The binder covers a surface made mostly of loops, with a little helix and strand at its edges, on the UPF0235 protein NCTC13294_02242 from Cardiobacterium. The patch mixes acidic, basic and hydrophobic side chains with exposed backbone.

Target sequence: MAAAHWQADTLILAVKITARASRDQYQGIHDDRHKIAITTAPEDGKANAYLCRWLAEQFGVSKRAVNVQSGERSPLKILAITAPQKLPADWQLPAQP

The binder is an antibody Fv, starting as: VH: QVQLQESGPGLVKPSETLSLTCTVSGFSVSDYALHWVRQAPGKGLEWLGVILVTGRTYYNTPFTSRLTISVDTSKNQFSLKLSSVTAADTAVYYCARFANNNPYHWGQGTLVTVSS VL: EIVLTQSPDFQSVTPKEKVTITCRASQSVDDNLHWYQQKPDQSPKLLIKHASELESGIPSRFSGSGSGTDFTLTINSLEAEDAATYYCQQSEGPVFTFGQGTKLEIK

Backbone model:
């Protein structure tokens, strides 16, 4: 699976999460996943809610536009980002078809 | 450093097409959703539409049959065309870069008058 | 379409008084509600983003509160330069809307 692809105006993003980091940080692509460090604890609900808020900020959308599609209890997650208002620099995101 | 500047004719005849260009600097038109907003004299702000980073457009409902927003990445510009104008389309037109969590940037606005 | 209704439409105010303007959304916008100030012949100027976050360079006499459907802009100790029209705007999805505006004038 590619690290990201478009389904219409929705970006599908494969990520790997490191919880309890010293700061929130994008860490690049490794093993076909976008690595992201977050400061929150790894408990299922907290980590996911925090991740969705952080991604919404990076893509300039409301929290409701970011949803976990798979991997709710795993550091390996798939997220959907609907209608991004901006694209973060240097994430090597695919061009829209 | 982010700047947006509207340009185009200040006078358009009824039934013709209003055409405006927004030239931007300090960012790439391919990296942000880009919006048009207008304000008729003495009236409030009216959102017209957006072109997303994907090229998908959303238009305010009354304008869906008349409005076209497009982007020209080679010139770092985006544009508005509004067909079949009437006097009701007389307004100041703003181009804008909005993002939910980023600073909002407006152009200076340009007055377009629809008159014979 | 998410409709934003401001109250009041117009208010005549005295300097140094506290002013409150409200904005009600027809459905929840969470905290994706922003406030703008517009003076004659100028572009709108962002004051408050995400209901309560004061934009850099905006005086601390401005504050915002609320979430969901009910929002308030407050000006503590009004100054003469605050005479302007104020708009709320929502960004919950890709389709934006503005409130109808609230005009403040100095007595």
């Amino acid at each position: 699976m590619a690290a990201a692809h478009w389904q219409a105006d929705t970006l599908i993003l494969a990520v790997k999460i490191t919880a309890r980091a010293s700061r929130d940080q994008y860490q690049g692509i490794h093993d076909d996943r976008h690595k992201i460090a977050i400061t929150t604890a790894p408990e299922d609900g907290k980590a996911n809610a925090y991740l969705c808020r952080w991604l919404a900020e990076q893509f300039g959308v409301s929290k409701r536009a970011v949803n976990v599609q798979s991997g709710e209890r795993s550091p390996l997650k798939i997220l959907a980002i609907t209608a991004p208002q901006k694209l973060p620099a240097d994430w090597q995101l695919p061009a829209q078809p | 450093q982010v700047q947006l500047q509207e340009s185009g004719p200040g006078l358009v005849k009824p039934s013709e097409t209003l055409s405006l260009t927004c030239t931007v600097s300090g960012f790439s038109v391919s990296d942000y959703a880009l919006h048009w907003v207008r304000q008729a004299p003495g009236k409030g702000l009216e959102w017209l539409g957006v072109i997303l980073v994907t090229g998908r457009t959303y238009y305010n409902t009354p304008f869906t049959s008349r409005l076209t927003i497009s982007v020209d990445t080679s010139k770092n510009q985006f544009s508005l065309k509004l067909s079949s104008v009437t006097a009701a389309d007389t307004a100041v037109y703003y181009c804008a870069r909005f993002a939910n969590n980023n600073p909002y940037h407006w152009g200076q606005g340009t007055l377009v008058t629809v008159s014979s | 379409e998410i409709v934003l209704t401001q109250s009041p439409d117009f208010q005549s105010v005295t300097p140094k008084e506290k002013v409150t303007i409200t904005c009600r959304a027809s459905q929840s916008v969470d905290d994706n509600l922003h406030w703008y100030q517009q003076k004659p012949d100028q572009s709108p100027k962002l004051l408050i983003k995400h209901a309560s976050e004061l934009e850099s360079g905006i005086p601390s006499r401005f504050s915002g509160s609320g979430s969901g459907t009910d929002f308030t802009l407050t000006i503590n100790s009004l100054e003469a330069e605050d005479a302007a029209t104020y708009y709320c705007q929502q960004s919950e999805g890709p389709v934006f809307t503005f409130g109808q505006g609230t005009k403040l004038e100095i007595k």

Binder residues are marked HC (heavy chain) or LC (light chain), and unmarked residues are the target's. Numbering runs sequentially along each chain, without an antibody scheme. All structures here are predictions, and every outcome is computed from the modelled interface rather than measured.

At the start, CDR-H1 hydrogen-bonds to the backbone of Gln85 and Leu87, and CDR-H2 gathers around Trp6 and Asp9. CDR-H3 reaches Glu57, Gly60, Val61 and Lys86, while CDR-L3 meets Ser62, Arg64 and Ala83.

Design 1 makes the CDR-H1 swap HC Asp31→Leu. The aspartate shares a backbone hydrogen bond with Leu87. Model output for this swap: improved binding to the target. The leucine keeps that bond and rests against Ala89, while HC Val53 gains contact with Trp6 and HC Ala99 with Lys86. A nonpolar side chain probably suits these hydrophobic neighbours better than a carboxylate. This becomes the working design.

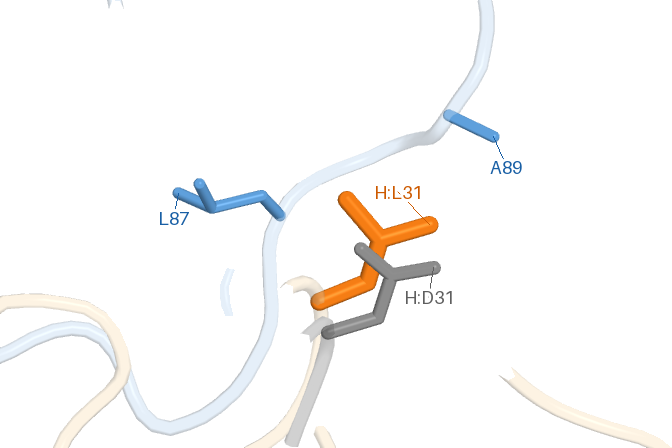
HC Asp31→Leu beside Leu87 and Ala89, with the old side chain gray, the new one orange and target residues blue. Dashes in these pictures mark polar contacts in a single prediction; the discussion ignores those that don't recur across predictions.

Design 2 pairs HC His35→Gln with HC Asn102→Asp in CDR-H3. In the working design, the histidine hydrogen-bonds to Gln85 and the asparagine has no lasting contact. Predicted binding after these swaps improves. The glutamine only grazes Gln85, but HC Asp102 lies against Lys86 and forms a salt bridge. HC Leu52 also picks up Asp9, and HC Ala99 meets Gln85. The charge pair is a plausible cause, though neither swap is tested alone. Both carry forward.

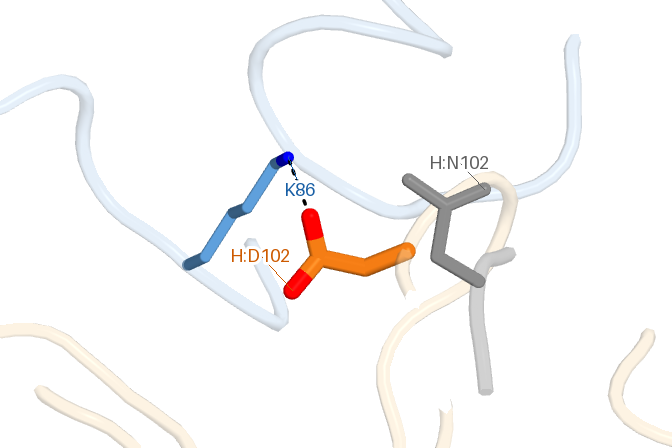
HC Asn102→Asp beside target Lys86.

Design 3 tries HC Ser30→Thr, where the serine just brushes Leu87. Computed binding verdict: steady. The threonine is equally peripheral, so its extra methyl seems to find nothing to cover, and HC Thr54 loses its packing with Asp9. The working design stands.

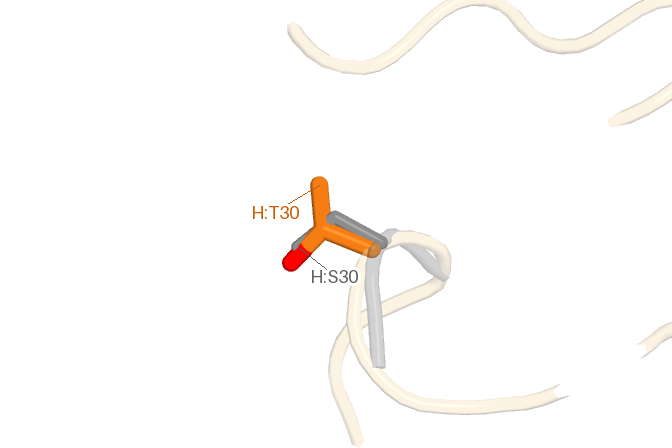
HC Ser30→Thr, with no target residue near enough to draw.

Design 4 combines HC Arg56→Ala and HC Tyr58→Asn in CDR-H2. Both old residues hold Asp9, the arginine by packing and a salt bridge, the tyrosine by a hydrogen bond. The way I read the prediction, this pair is a loss for binding. The alanine hardly reaches Asp9 and the asparagine has no stable partner. Packing elsewhere on Asp9, Ala83 and Lys86 also goes, although HC Asn101 gains a hydrogen bond to the Glu57 backbone. Stripping partners from the Asp9 carboxylate is the likely cost. Neither swap stays.

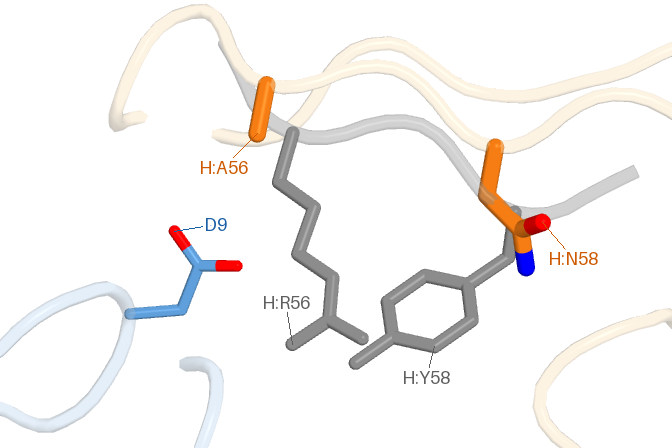
HC Arg56→Ala and HC Tyr58→Asn around target Asp9.

Design 5 makes HC Leu34→Ser and LC Ala51→Thr, at positions with no consistent target contact. Model output: essentially unaltered binding. Neither new residue engages the target, which may explain the result, and new hydrogen bonds from LC Ser28 to Arg64 bring no evident benefit. The working design is unchanged.

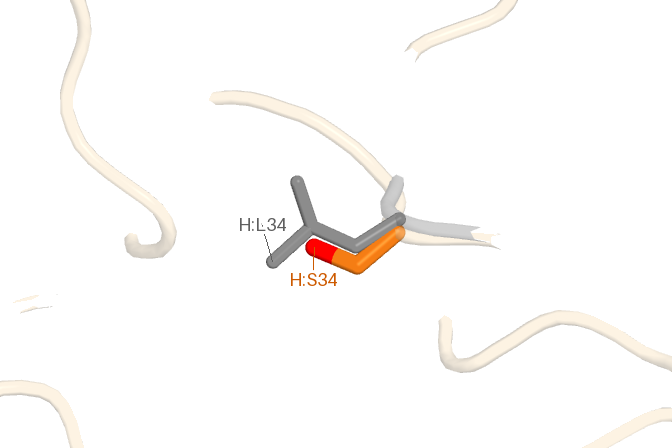
HC Leu34→Ser, with no target residue within drawing range.

Design 6 carries HC Val53→Ile and HC Phe98→Leu. The valine sits against Trp6 and Leu87, and the phenylalanine skims Gln85. Modelled binding after these swaps remains comparable. The isoleucine trades Trp6 for Lys86, and the leucine makes no regular contact. HC Thr54 shifts from Gln96 to Pro97, and HC Asn101 hydrogen-bonds to the Val61 backbone. Contacts seem mostly to be rearranged, and the swaps are set aside.

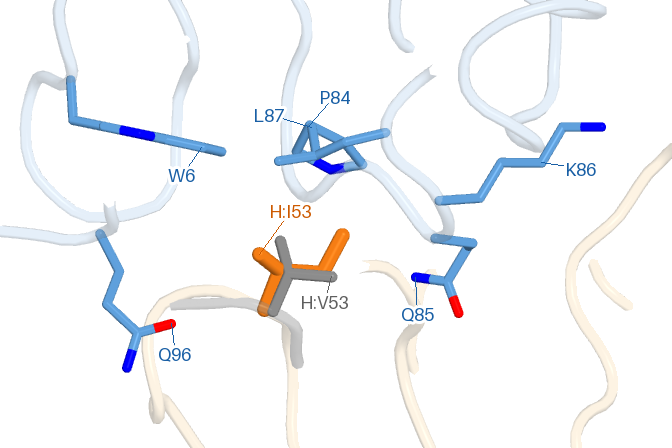
HC Val53→Ile among target Trp6, Pro84, Gln85, Lys86, Leu87 and Gln96.

Design 7 introduces HC Tyr58→Lys and, in CDR-L3, LC Phe96→Lys. The tyrosine hydrogen-bonds to Asp9, while the phenylalanine scarcely meets Gln85. Predicted binding verdict: improved. Neither lysine makes a firm contact, but HC Thr54 now hydrogen-bonds to Asp9 and LC Glu92 adds a hydrogen bond to Ser62, as HC Leu52 leaves Ala83. The benefit may come indirectly through these neighbours, and it cannot be assigned to either swap. Both join the working design.

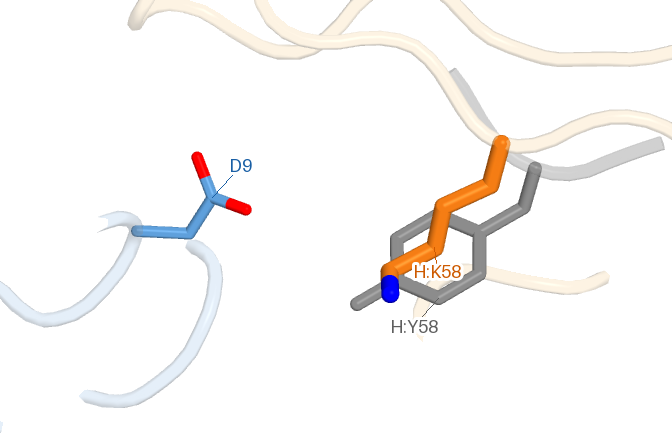
HC Tyr58→Lys near target Asp9.

Design 8 tests HC Arg56→Lys with LC Asp30→Glu in CDR-L1. The arginine lies along Ala8 and Asp9 and forms a salt bridge with the latter, while the aspartate pairs with Arg64. As I see the model, this is a non-event for binding. The lysine still touches Asp9 but without the salt bridge, and HC Thr54 loses its hydrogen bond there. The glutamate keeps the Arg64 bridge and adds packing. Preserving both charges may be enough, or a gain may offset a loss. Neither is kept.

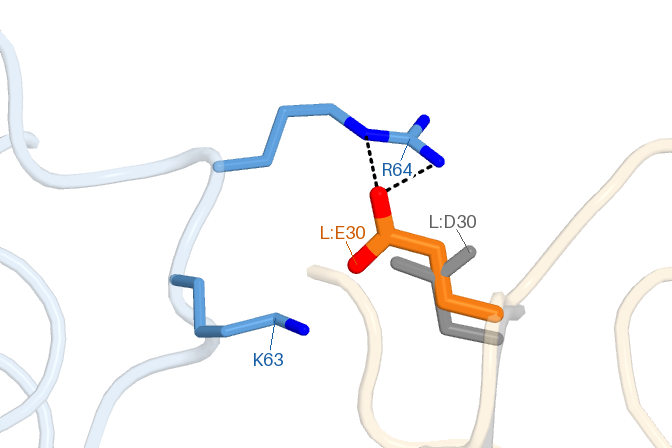
LC Asp30→Glu beside target Lys63 and Arg64.

Design 9 makes HC Thr54→Trp and HC Gly55→Ser in CDR-H2. The threonine touches Trp6 and Gln96 and hydrogen-bonds to Asp9, while the glycine has no settled contact. Model output: severely impaired binding. The tryptophan spreads over Trp6 and Pro84 through Leu87, bonding to the Pro84 backbone, and the serine grazes Asp9 and Gln96. However, the Asp9 hydrogen bond is gone, HC Leu52 moves from Asp9 to Gln85, and HC Val53 loses Trp6 and Leu87. The bulky ring probably displaces its neighbours, and losing glycine may also strain the turn. Both swaps are dropped.

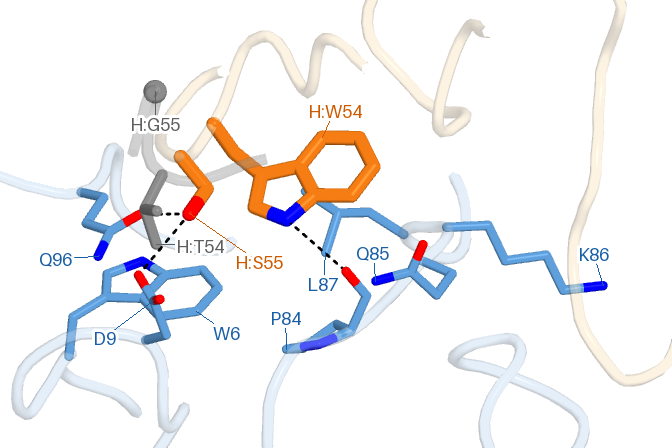
HC Thr54→Trp and HC Gly55→Ser with target Trp6, Asp9, Pro84 through Leu87, and Gln96.

Design 10 combines HC Ser30→Trp and HC Tyr32→Leu in CDR-H1. The serine brushes Leu87 and the tyrosine leans on Lys86. Predicted binding after these swaps deteriorates sharply. The tryptophan stays marginal, and the leucine gives up Lys86 for a faint touch on Gln85. Losing an aromatic face against the lysine's long side chain is a likely cause, though the tryptophan may contribute. The working design stands.

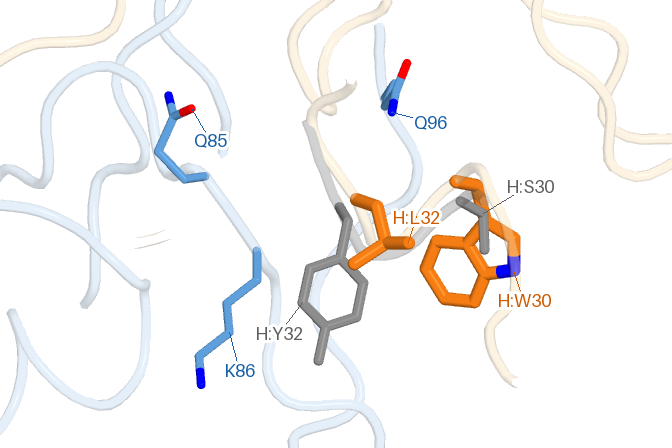
HC Ser30→Trp and HC Tyr32→Leu with target Gln85, Lys86 and Gln96.

Design 11 pairs HC Leu52→Asp with HC Arg56→Tyr. The leucine rests on Asp9, and the arginine covers Ala8 and forms the Asp9 salt bridge. Computed binding verdict: greatly worsened. The model cannot place this variant reliably, so there are no new contacts to interpret. Adding an acid beside Asp9 while removing its positive partner could plausibly cause repulsion. Neither swap carries forward.

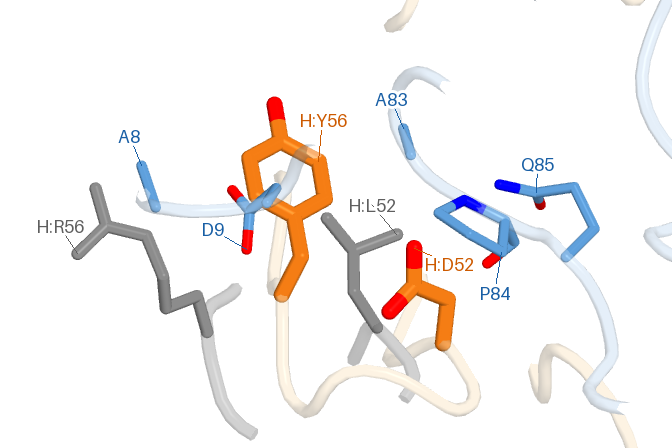
HC Leu52→Asp and HC Arg56→Tyr laid onto the working design's pose, near target Ala8, Asp9, Ala83, Pro84 and Gln85.

Design 12 makes HC Arg56→Asp and HC Asp102→Gln. The old residues form salt bridges with Asp9 and Lys86, respectively. The way I read the prediction, this is a large loss for binding. The new aspartate barely reaches Ala8 and Asp9, and HC Leu52 and HC Thr54 lose their holds on Asp9. The glutamine still lies against Lys86 but cannot pair with its charge. Two missing bridges, plus like charges facing each other, probably account for the drop. Both swaps are discarded.

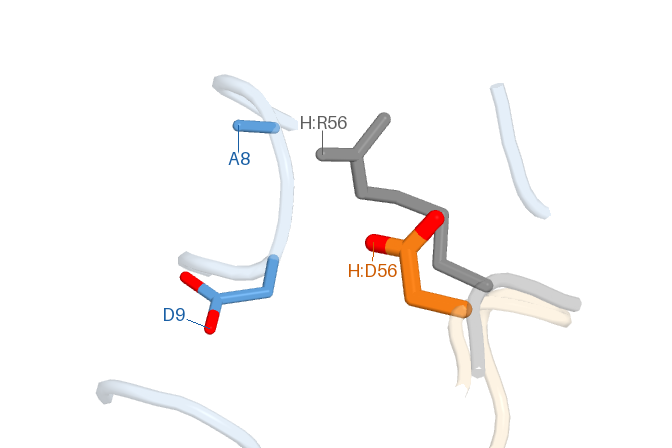
HC Arg56→Asp beside target Ala8 and Asp9.

Design 13 tries HC Asn100→Trp and HC Asp102→Leu in CDR-H3. The asparagine sits on Gly60 and Val61, with a backbone hydrogen bond to Gly60, and the aspartate pairs with Lys86. Model output: strongly impaired binding. The tryptophan keeps the backbone bond and shifts onto Val61 and Ser62, while LC Glu92 loses its hydrogen bonds to Ser62. The leucine touches Lys86 without a salt bridge. Crowding at Ser62 and the missing charge may both matter. The working design stays.

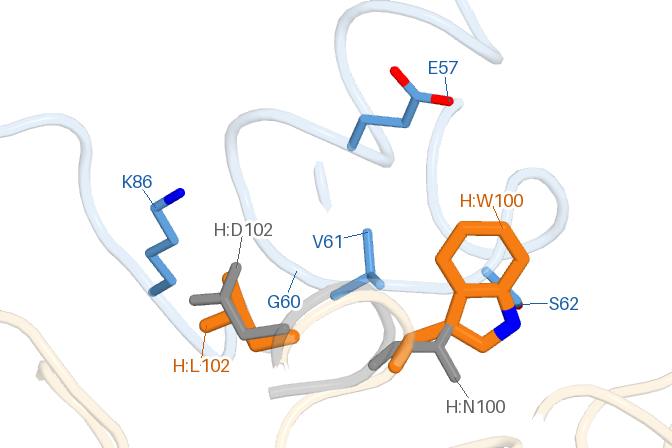
HC Asn100→Trp and HC Asp102→Leu with target Glu57, Gly60, Val61, Ser62 and Lys86.

Design 14 makes HC Asn101→Gln, where the asparagine rests against Glu57 in a helix. Expected binding after this swap remains comparable. The longer amide keeps Glu57, reaches Gly60 and hydrogen-bonds to the Val61 backbone. These added contacts do not explain the flat result, and the swap is not adopted.

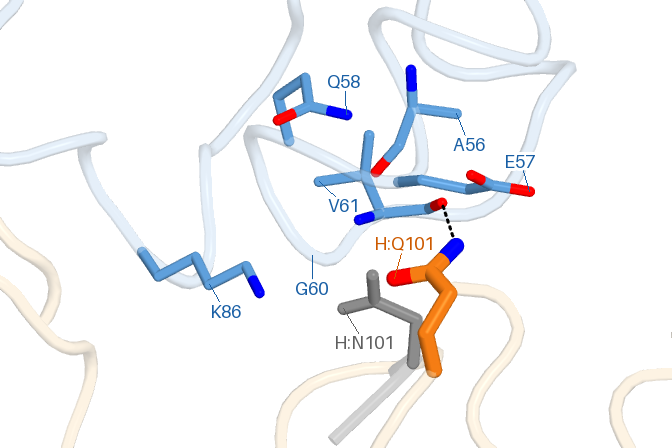
HC Asn101→Gln near target Glu57, Gly60, Val61 and Lys86.

Design 15 combines LC Ser28→Arg and LC Lys96→Gln. The old residues only skim Arg64 and Gln85, respectively. Modelled binding verdict: steady. The arginine's backbone hydrogen-bonds to Arg64, but their positive charges sit close together, so the effects may cancel. The glutamine is as marginal as the lysine, suggesting that LC position 96 does not need a charge. The working design is unchanged.

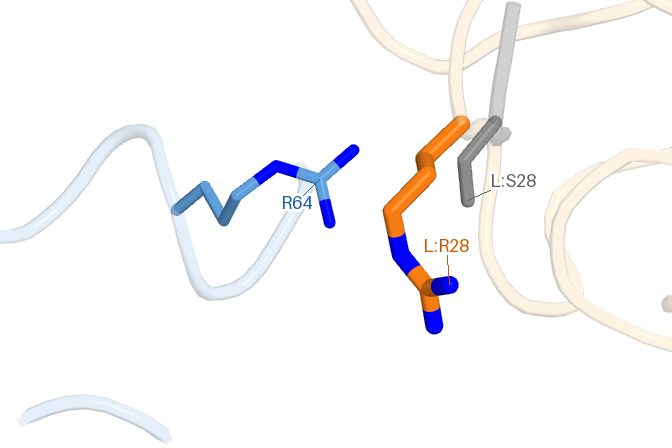
LC Ser28→Arg beside target Arg64.

Design 16 pairs HC Val53→Ile with HC Asn100→Leu. The valine touches Trp6 and Leu87, and the asparagine holds Gly60 and Val61. As I read the model, this pair is a non-event for binding. The isoleucine adds Pro84 and Lys86, while HC Thr54 again moves from Gln96 to Pro97. The leucine keeps the asparagine's contacts, including the backbone bond, and adds Ser62. HC position 100 therefore seems to depend more on backbone and fit than on an amide. Neither swap is kept.

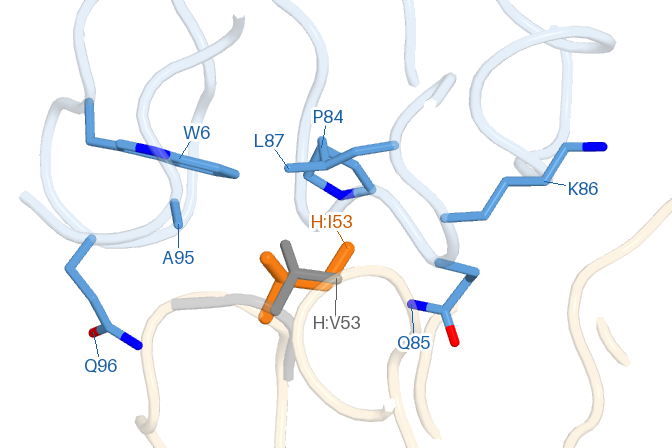
HC Val53→Ile among target Trp6, Pro84 through Leu87, Ala95 and Gln96.

The best of the series is design 7, whose predicted binding ranks far above the start and whose interface is modelled with confidence. It carries HC Asp31→Leu, HC His35→Gln, HC Tyr58→Lys, HC Asn102→Asp and LC Phe96→Lys.

Its sequence: VH: QVQLQESGPGLVKPSETLSLTCTVSGFSVSLYALQWVRQAPGKGLEWLGVILVTGRTKYNTPFTSRLTISVDTSKNQFSLKLSSVTAADTAVYYCARFANNDPYHWGQGTLVTVSS VL: EIVLTQSPDFQSVTPKEKVTITCRASQSVDDNLHWYQQKPDQSPKLLIKHASELESGIPSRFSGSGSGTDFTLTINSLEAEDAATYYCQQSEGPVKTFGQGTKLEIK

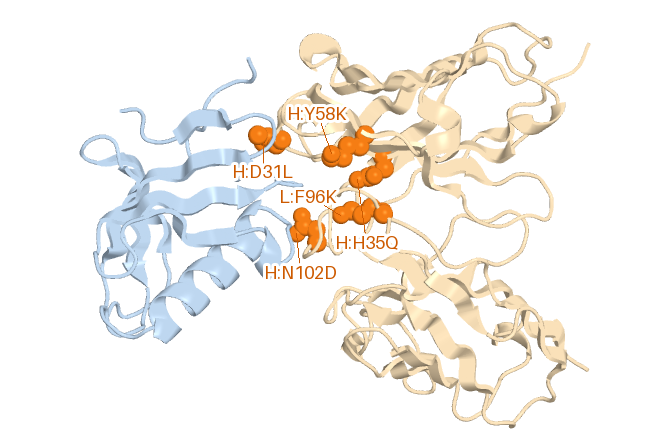
The whole final complex, with the target pale blue, the binder pale orange and side chains that differ from the start as orange spheres.

The predictions favor a binder that answers the target's exposed charges. That means a basic residue at HC 56 facing Asp9, an acid at HC 102 facing Lys86, and acids at LC 30 and LC 92 around Arg64. Along the target's Gln85 to Ala89 loop, they favor backbone hydrogen bonds from HC 31 and HC 33, a hydrophobic leucine at HC 31, tyrosine at HC 32, and valine or isoleucine at HC 53. A small hydrogen-bonding residue suits HC 54, and a medium-sized one at HC 100 keeps the Gly60 backbone bond while leaving LC Glu92 room at Ser62.

The predictions disfavor acids at HC 52 or HC 56 near Asp9, neutral replacements at HC 56 or HC 102, loss of the ring at HC 32, and tryptophan at HC 54 or HC 100. Most of these lessons rest on paired swaps, so each position's share is inferred. Extra contacts alone often leave modelled binding unchanged, and bulk that displaces existing partners is best avoided.